Interviewer: The target is a gp53-like domain-containing protein from Citrobacter: MPSVPEIFIFANVGLGELALAGTMTGVFESAGYLKIPAIIGGAKRTLIVQWGLASGTTGKIATTYATAFPNAVLQVICSVADKSTGSGAVTLAVNQADVTSLASRTTVTITPSSSDFQGTTTARFISIGY
The starting binder is a nanobody, numbered sequentially: QVQLQESGGGLVQPGGSLRLSCAASGRISSNDLVSWFRQAPGKEREFVATALWGGGRAFYADSVQGRFTVSRDNAKNTVYLQMNSLKPEDTAVYYCAIFDLGSDGDVYAYWGQGTQVTVSS

A model of the two together, with the target as the first chain:
């Protein structure tokens, strides 16, 4: 085995910018994330995929991300995570009007339909941003 | 409507500690973000710390991570900022803010008047 650092070995065998962008890191928990480093436009950028659960009674549901998006949230997808409705589906809306705001980069806000929302509801989400 | 009043600012030596308080008049929802911002002379207001009133992970600016801690006291309706290992670069007017995430997608912010923190020998 060569005594050189692994980074130096990757460059010498032509593994290029992907190997030099860095290692993916993350937390694989019920609320967690994966940081995906990349070279975008010649600069290092990190895409963050994160997920979690939010629970509440009727009305707005909010929770904090496992880690903050430094720059912006790009997309949020959510769904009902429990059987709270018994008689029908719960429609969920995600409020992300300003994707660069402190609120959008640190919290997810989910608004259940009041006509379909009965008692405590848990929603699960996946959010992508950087 | 919520009104915010910061207190606890002052003059402190480098390496010192200070605790800021932000008393709120009116109810803070568990879904509201409680935050601290600061503004140095001639600079734009910058983010310092935030947390949900109802609990969860707090987030900090890189420049204060590990030195500052945001906390809440429900009984006193008060937000705190504990500032340790203070540096001259922390000199600023510190503002408390609450962000109410409206049901129609708007974000409403309530700001305090600010309290001066000066770190100088």
């Amino acid at each position: 085995m060569p005594s050189v650092p692994e980074i130096f070995i990757f460059a010498n065998v032509g593994l290029g910018e992907l190997a030099l962008a860095g290692t993916m890191t993350g937390v694989f928990e019920s609320a967690g994330y994966l940081k995906i480093p990349a070279i975008i436009g010649g600069a290092k950028r990190t895409l963050i995929v994160q997920w979690g659960l939010a629970s509440g009674t009727t009305g707005k549901i909010a929770t904090t991300y496992a880690t903050a998006f430094p720059n912006a949230v790009l997309q949020v997808i959510c769904s009902v995570a429990d059987k709270s409705t018994g008689s029908g589906a719960v429609t969920l809306a995600v409020n992300q009007a300003d994707v660069t705001s402190l609120a959008s980069r640190t919290t997810v806000t989910i608004t259940p339909s009041s006509s379909d929302f009965q008692g405590t509801t848990t929603a699960r989400f996946i959010s992508i941003g950087y | 409507q919520v009104q915010l009043q910061e207190s606890g600012g002052g003059l402190v030596q480098p390496g010192g500690s200070l605790r800021l308080s932000c008393a709120a008049s009116g109810r803070i929802s568990s879904n509201d973000l409680v935050s601290w911002f600061r503004q140095a002379p001639g600079k734009e207001r910058e983010f310092v710390a935030t947390a949900l009133w109802g609990g969860g992970r707090a987030f900090y600016a890189d420049s204060v991570q590990g030195r500052f801690t945001v906390s809440r006291d429900n009984a006193k309706n008060t937000v705190y900022l504990q500032m340790n290992s203070l540096k001259p670069e922390d000199t600023a007017v510190y503002y408390c803010a609450i962000f109410d995430l409206g049901s129609d997608g708007d974000v409403y912010a309530y700001w305090g008047q600010g309290t001066q923190v000066t770190v100088s020998s």

Designer: All structures and binding changes here are computed predictions, not measurements.

Interviewer: Binder N31 hydrogen-bonds to target K60's backbone, T50 touches target L102, and R57 hydrogen-bonds to target T64 and A66. Any binding benefit from N31L+T50S+R57L?

Designer: None. It's a large predicted liability, with no reliable pose. Leucines cannot make side-chain hydrogen bonds, which may contribute, but the three effects are inseparable.

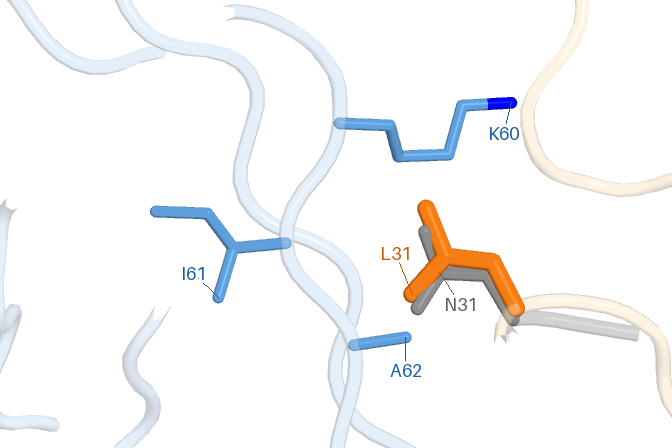
N31L, overlaid on the earlier pose, near target K60, I61 and A62, with the old side chain gray, the new orange and the target blue. These views use one predicted model apiece and draw its polar contacts as dashes; a bond that most other predictions lack is treated as absent in the text.

Interviewer: Binder L52, in CDR2, lies against target A62, T63, T64 and T107. What does L52E+R57Q do to the strength of the complex?

Designer: It sharply weakens the predicted complex, leaving the docking uncertain. Glutamate may pay heavily for burying its charge where leucine fits.

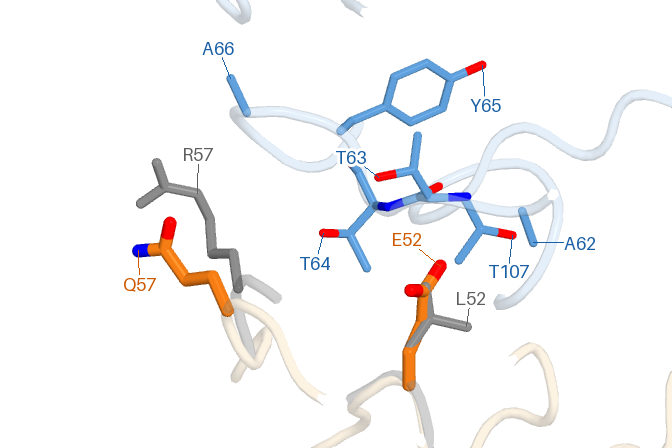
L52E+R57Q, overlaid on the earlier pose, near target A62 through A66 and T107.

Interviewer: Binder F99 only grazes target L102. Does the L52T+F99V mutant hold onto the target as well as before?

Designer: No, it's predicted to hold far less well, without a settled position. Both side chains shrink, perhaps leaving gaps.

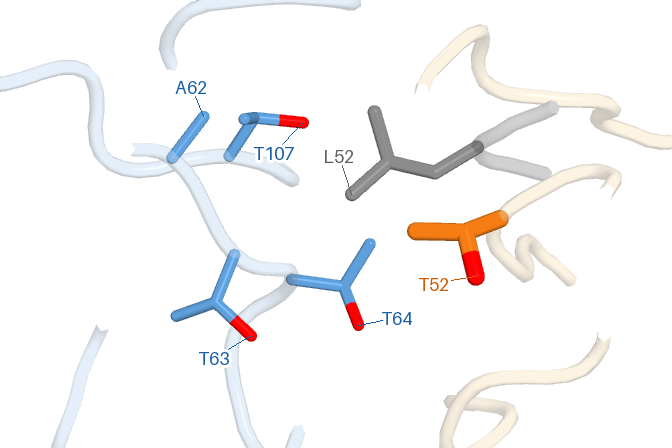
L52T beside target A62, T63, T64 and T107.

Interviewer: Binder G102, in CDR3, bonds through its backbone to target K60. Any benefit from N31D+R57K+G102D?

Designer: None, it's a predicted liability. Aspartates near a lysine look attractive, but no dependable pose emerges, so the cause is unclear.

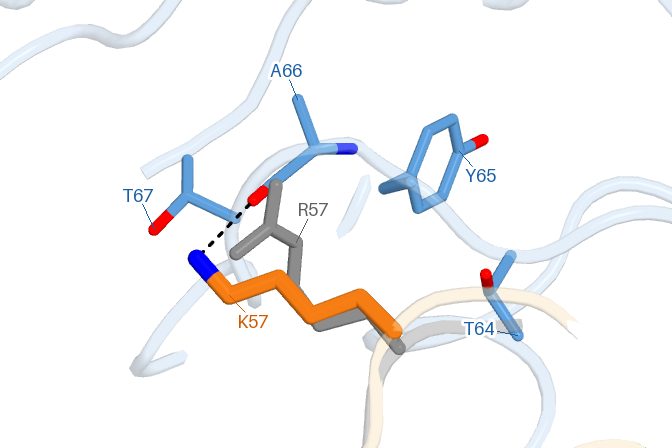
R57K beside target T64, Y65, A66 and T67.

Interviewer: Binder L101 makes a backbone hydrogen bond to target K60 and touches target T109. What does L52T+L101S do to the complex?

Designer: It greatly weakens predicted binding, and placement is unreliable. Swapping two leucines for small polar residues probably sacrifices hydrophobic packing.

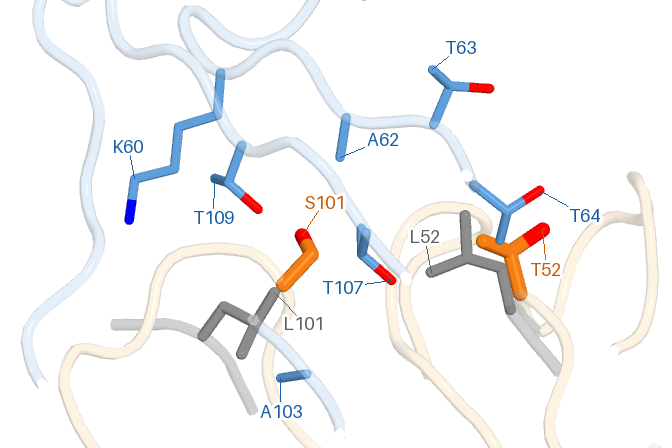
L52T+L101S near target K60, A62, T64, T107 and T109.

Interviewer: Binder S103 just brushes target K60. Does L101Y+S103D hold on as well as the start?

Designer: No, far less well in the prediction, with no convincing pose. Tyrosine may be too bulky there, though the aspartate could equally be responsible.

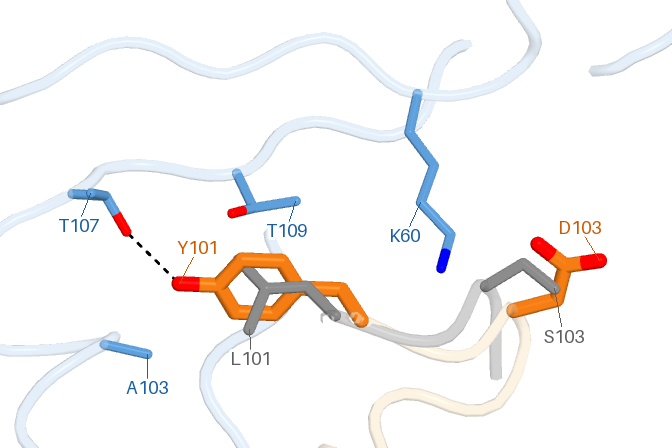
L101Y+S103D near target K60, A103, T107 and T109.

Interviewer: Binder F59 covers target T64, T67, A68 and T106, while G105 skims target N95 and A97. Any benefit from F59S+G105Y?

Designer: None. Predicted binding drops and the pose is uncertain. Serine probably cannot replace the ring's broad packing surface.

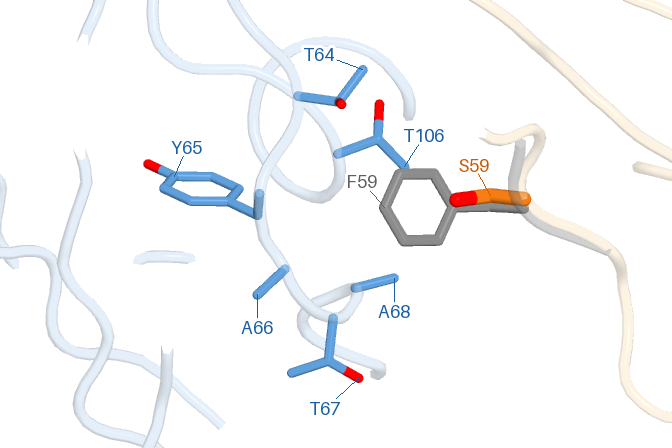
F59S, overlaid on the earlier pose, near target T64, T67, A68 and T106.

Interviewer: Binder L33, in CDR1, rests on target L102, A103 and T107. What does L33W+T50I+F59Y do to binding strength?

Designer: It cuts predicted strength steeply, with no clear docking. All three residues grow, which may crowd the area around target L102.

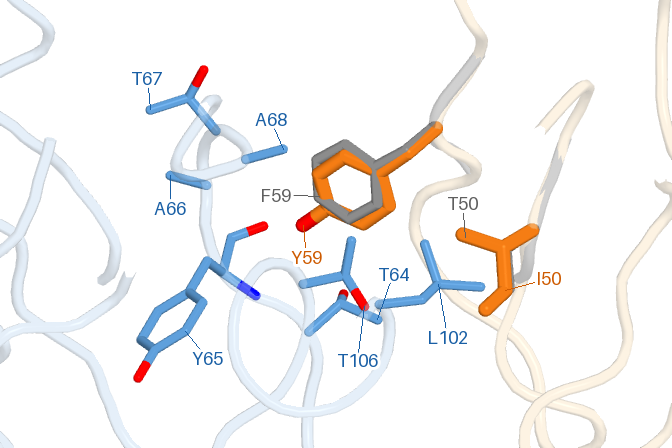
F59Y+T50I, overlaid on the earlier pose, near target T64, A68, L102 and T106.

Interviewer: Back to binder T50, against target L102, and G105, near target A97. Does T50Q+G105Y keep its grip?

Designer: No, the modelled grip is much poorer and the pose doubtful. A long polar glutamine may suit that leucine badly, but the tyrosine is also suspect.

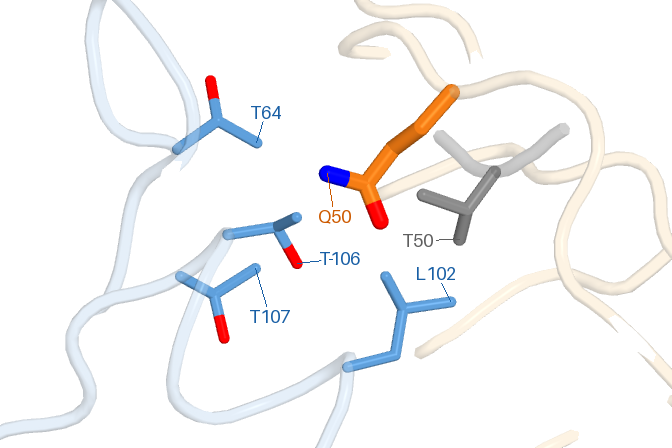
T50Q near target T64, L102, T106 and T107.

Interviewer: Binder F99 and S103 sit at the fringes of target L102 and K60, respectively. Any benefit from F99W+S103L?

Designer: None, it's a major predicted liability without a trustworthy pose. Such faint contacts don't explain it; added bulk might distort CDR3.

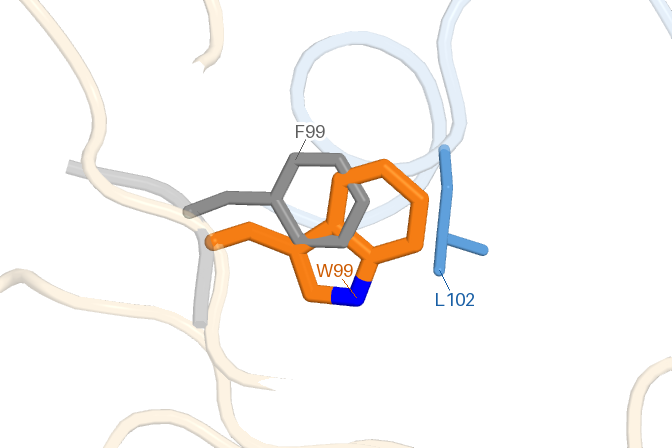
F99W beside target L102.

Interviewer: Binder N31 bonds to target K60 and touches A62, while R57 bonds to target T64 and A66. What does N31M+R57T do to the complex?

Designer: It strengthens the predicted complex and becomes the working design. M31 trades the hydrogen bond for packing along target K60, I61 and A62. T57 keeps only the backbone bond to target T64. Elsewhere, binder L101 reaches target T107, while S103 gains a backbone bond and D104 a salt bridge, both to target K60. Flexible methionine may fit this strand well, though neither substitution earns sole credit.

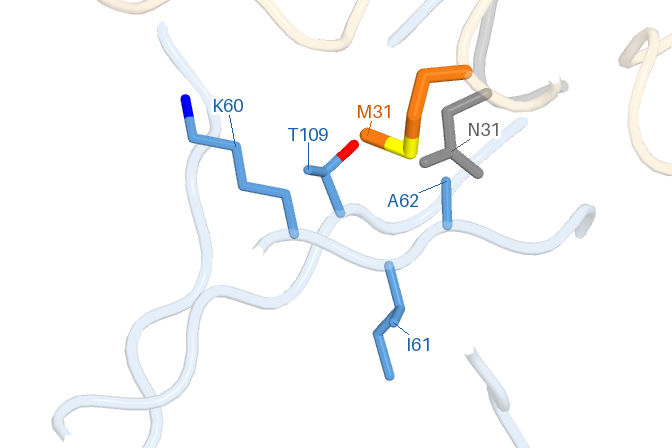
N31M beside target K60, I61, A62 and T109.

Interviewer: From those M31 and T57 contacts, with binder F99 still grazing target L102, does M31R+T57V+F99E hold on as well?

Designer: No, it's predicted to hold far less well. R31 touches only target K60, V57 keeps the backbone bond, and E99 scarcely reaches target A103. Binder L101 gains target A103, but F37 loses target L102 and S103 loses its bond. Reduced packing and an arginine beside a lysine could both hurt.

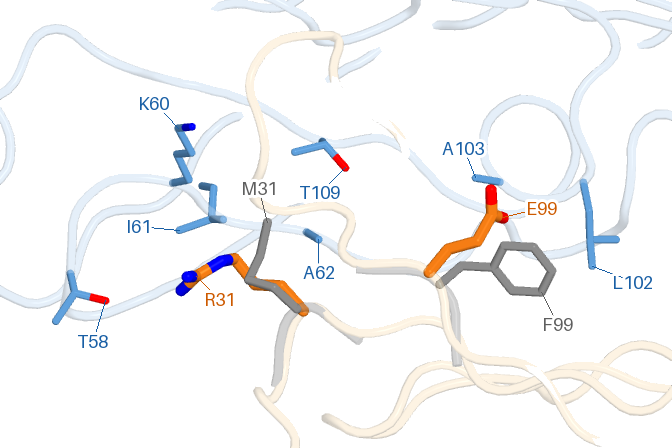
M31R+F99E near target K60, I61, A62, L102 and A103.

Interviewer: In the working design, G102 and D104 engage target K60, and G105 barely meets target A97. Any benefit from G102A+D104E+G105P?

Designer: Yes, a predicted benefit, and all three carry forward. Binder A102 keeps the backbone bond, P105 still only skims target A97, and E104 has no stable contact, so the salt bridge goes. The contacts don't explain the gain; replacing two glycines may stiffen CDR3 in a useful shape.

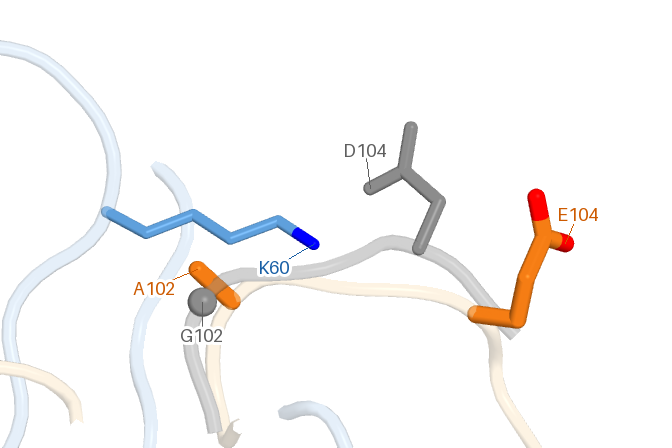
D104E+G102A near target K60.

Interviewer: Binder T57 has its backbone bond to target T64, and E104 touches nothing consistently. What does T57N+E104D do to binding strength?

Designer: It raises predicted strength, giving a new working design. N57 keeps that bond and adds one to target Y65's backbone, plausibly because its short amide reaches just far enough. D104 doesn't recover the salt bridge, but binder P105 now presses on target A97 and A103, and D106 on A97. Either substitution could contribute.

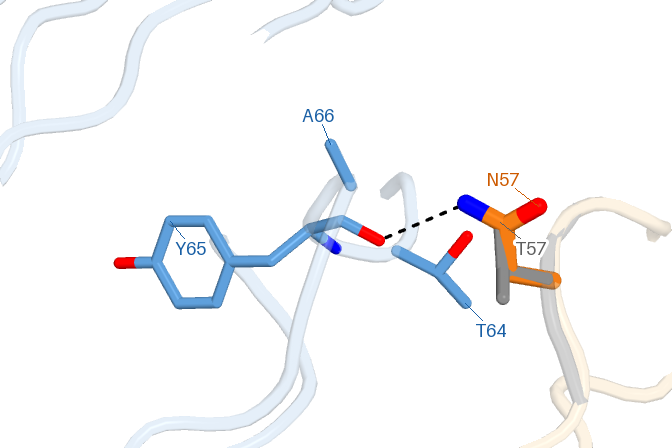
T57N beside target T64, Y65 and A66.

Interviewer: Binder T50 still meets target L102, and L52 lies on target A62, T63 and T64. Does T50S+L52F hold on as well?

Designer: No, predicted binding falls a long way, with no secure pose. Serine loses a methyl group, and phenylalanine may overfill leucine's space.

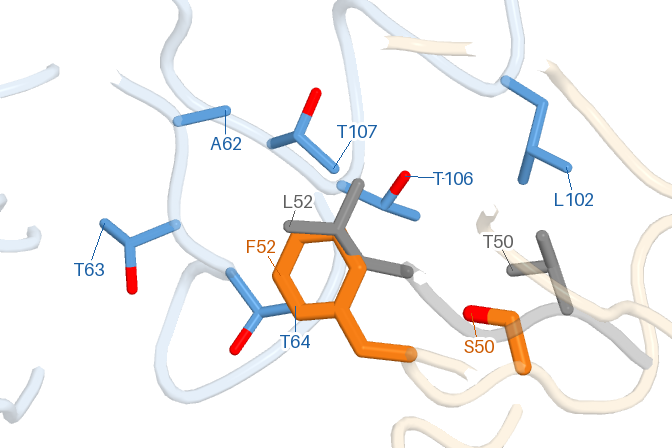
L52F+T50S near target A62, T63, T64 and L102.

Interviewer: Binder L33 touches target L102 and A103, T50 shares L102, and P105 touches target A97 and A103. Any benefit from L33Y+T50S+P105N?

Designer: None. It's a large predicted liability, and the docking is unresolved. Crowding at 33, lost packing at 50 or a looser CDR3 could each be responsible.

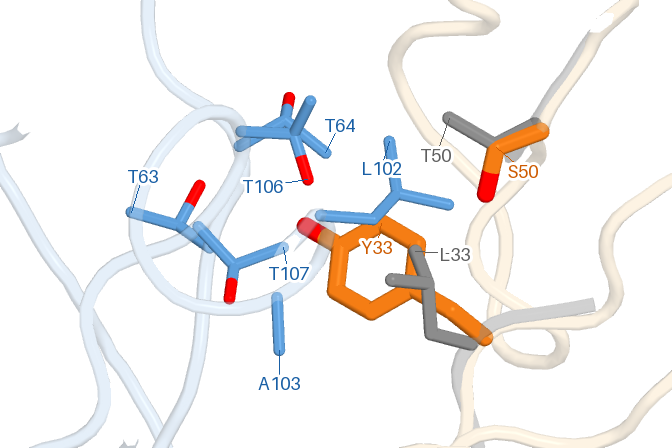
L33Y+T50S, overlaid on the earlier pose, near target L102, A103, T106 and T107.

Interviewer: Which design comes out best overall?

Designer: The one carrying N31M+R57N+G102A+G105P, predicted to bind far better than the start, with a confidently modelled interface: QVQLQESGGGLVQPGGSLRLSCAASGRISSMDLVSWFRQAPGKEREFVATALWGGGNAFYADSVQGRFTVSRDNAKNTVYLQMNSLKPEDTAVYYCAIFDLASDPDVYAYWGQGTQVTVSS

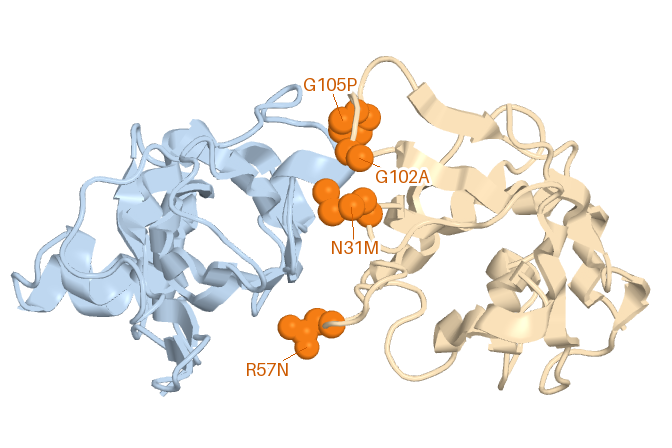
The final complex, with the target pale blue, the binder pale orange and side chains that differ from the start as orange spheres.

Interviewer: What does this target want from a binder?

Designer: The predictions favor close, mostly hydrophobic packing supported by backbone hydrogen bonds. Target L102 is surrounded by binder L33, T50 and the framework's F37 and F47. Along target K60 through A68, they favor methionine at binder 31, leucine at 52, asparagine at 57 and phenylalanine at 59. In CDR3, L101 meets target T107, A102 bonds to target K60, and P105 and D106 cover target A97, with D106 also bonding to target D98's backbone. A salt bridge to K60 looks dispensable.

They disfavor resizing binder 33, 50, 52, 59, 99 or 101, and placing charges at 31 or 52. Those substitutions always come in combinations, so the warning against any single one is an inference.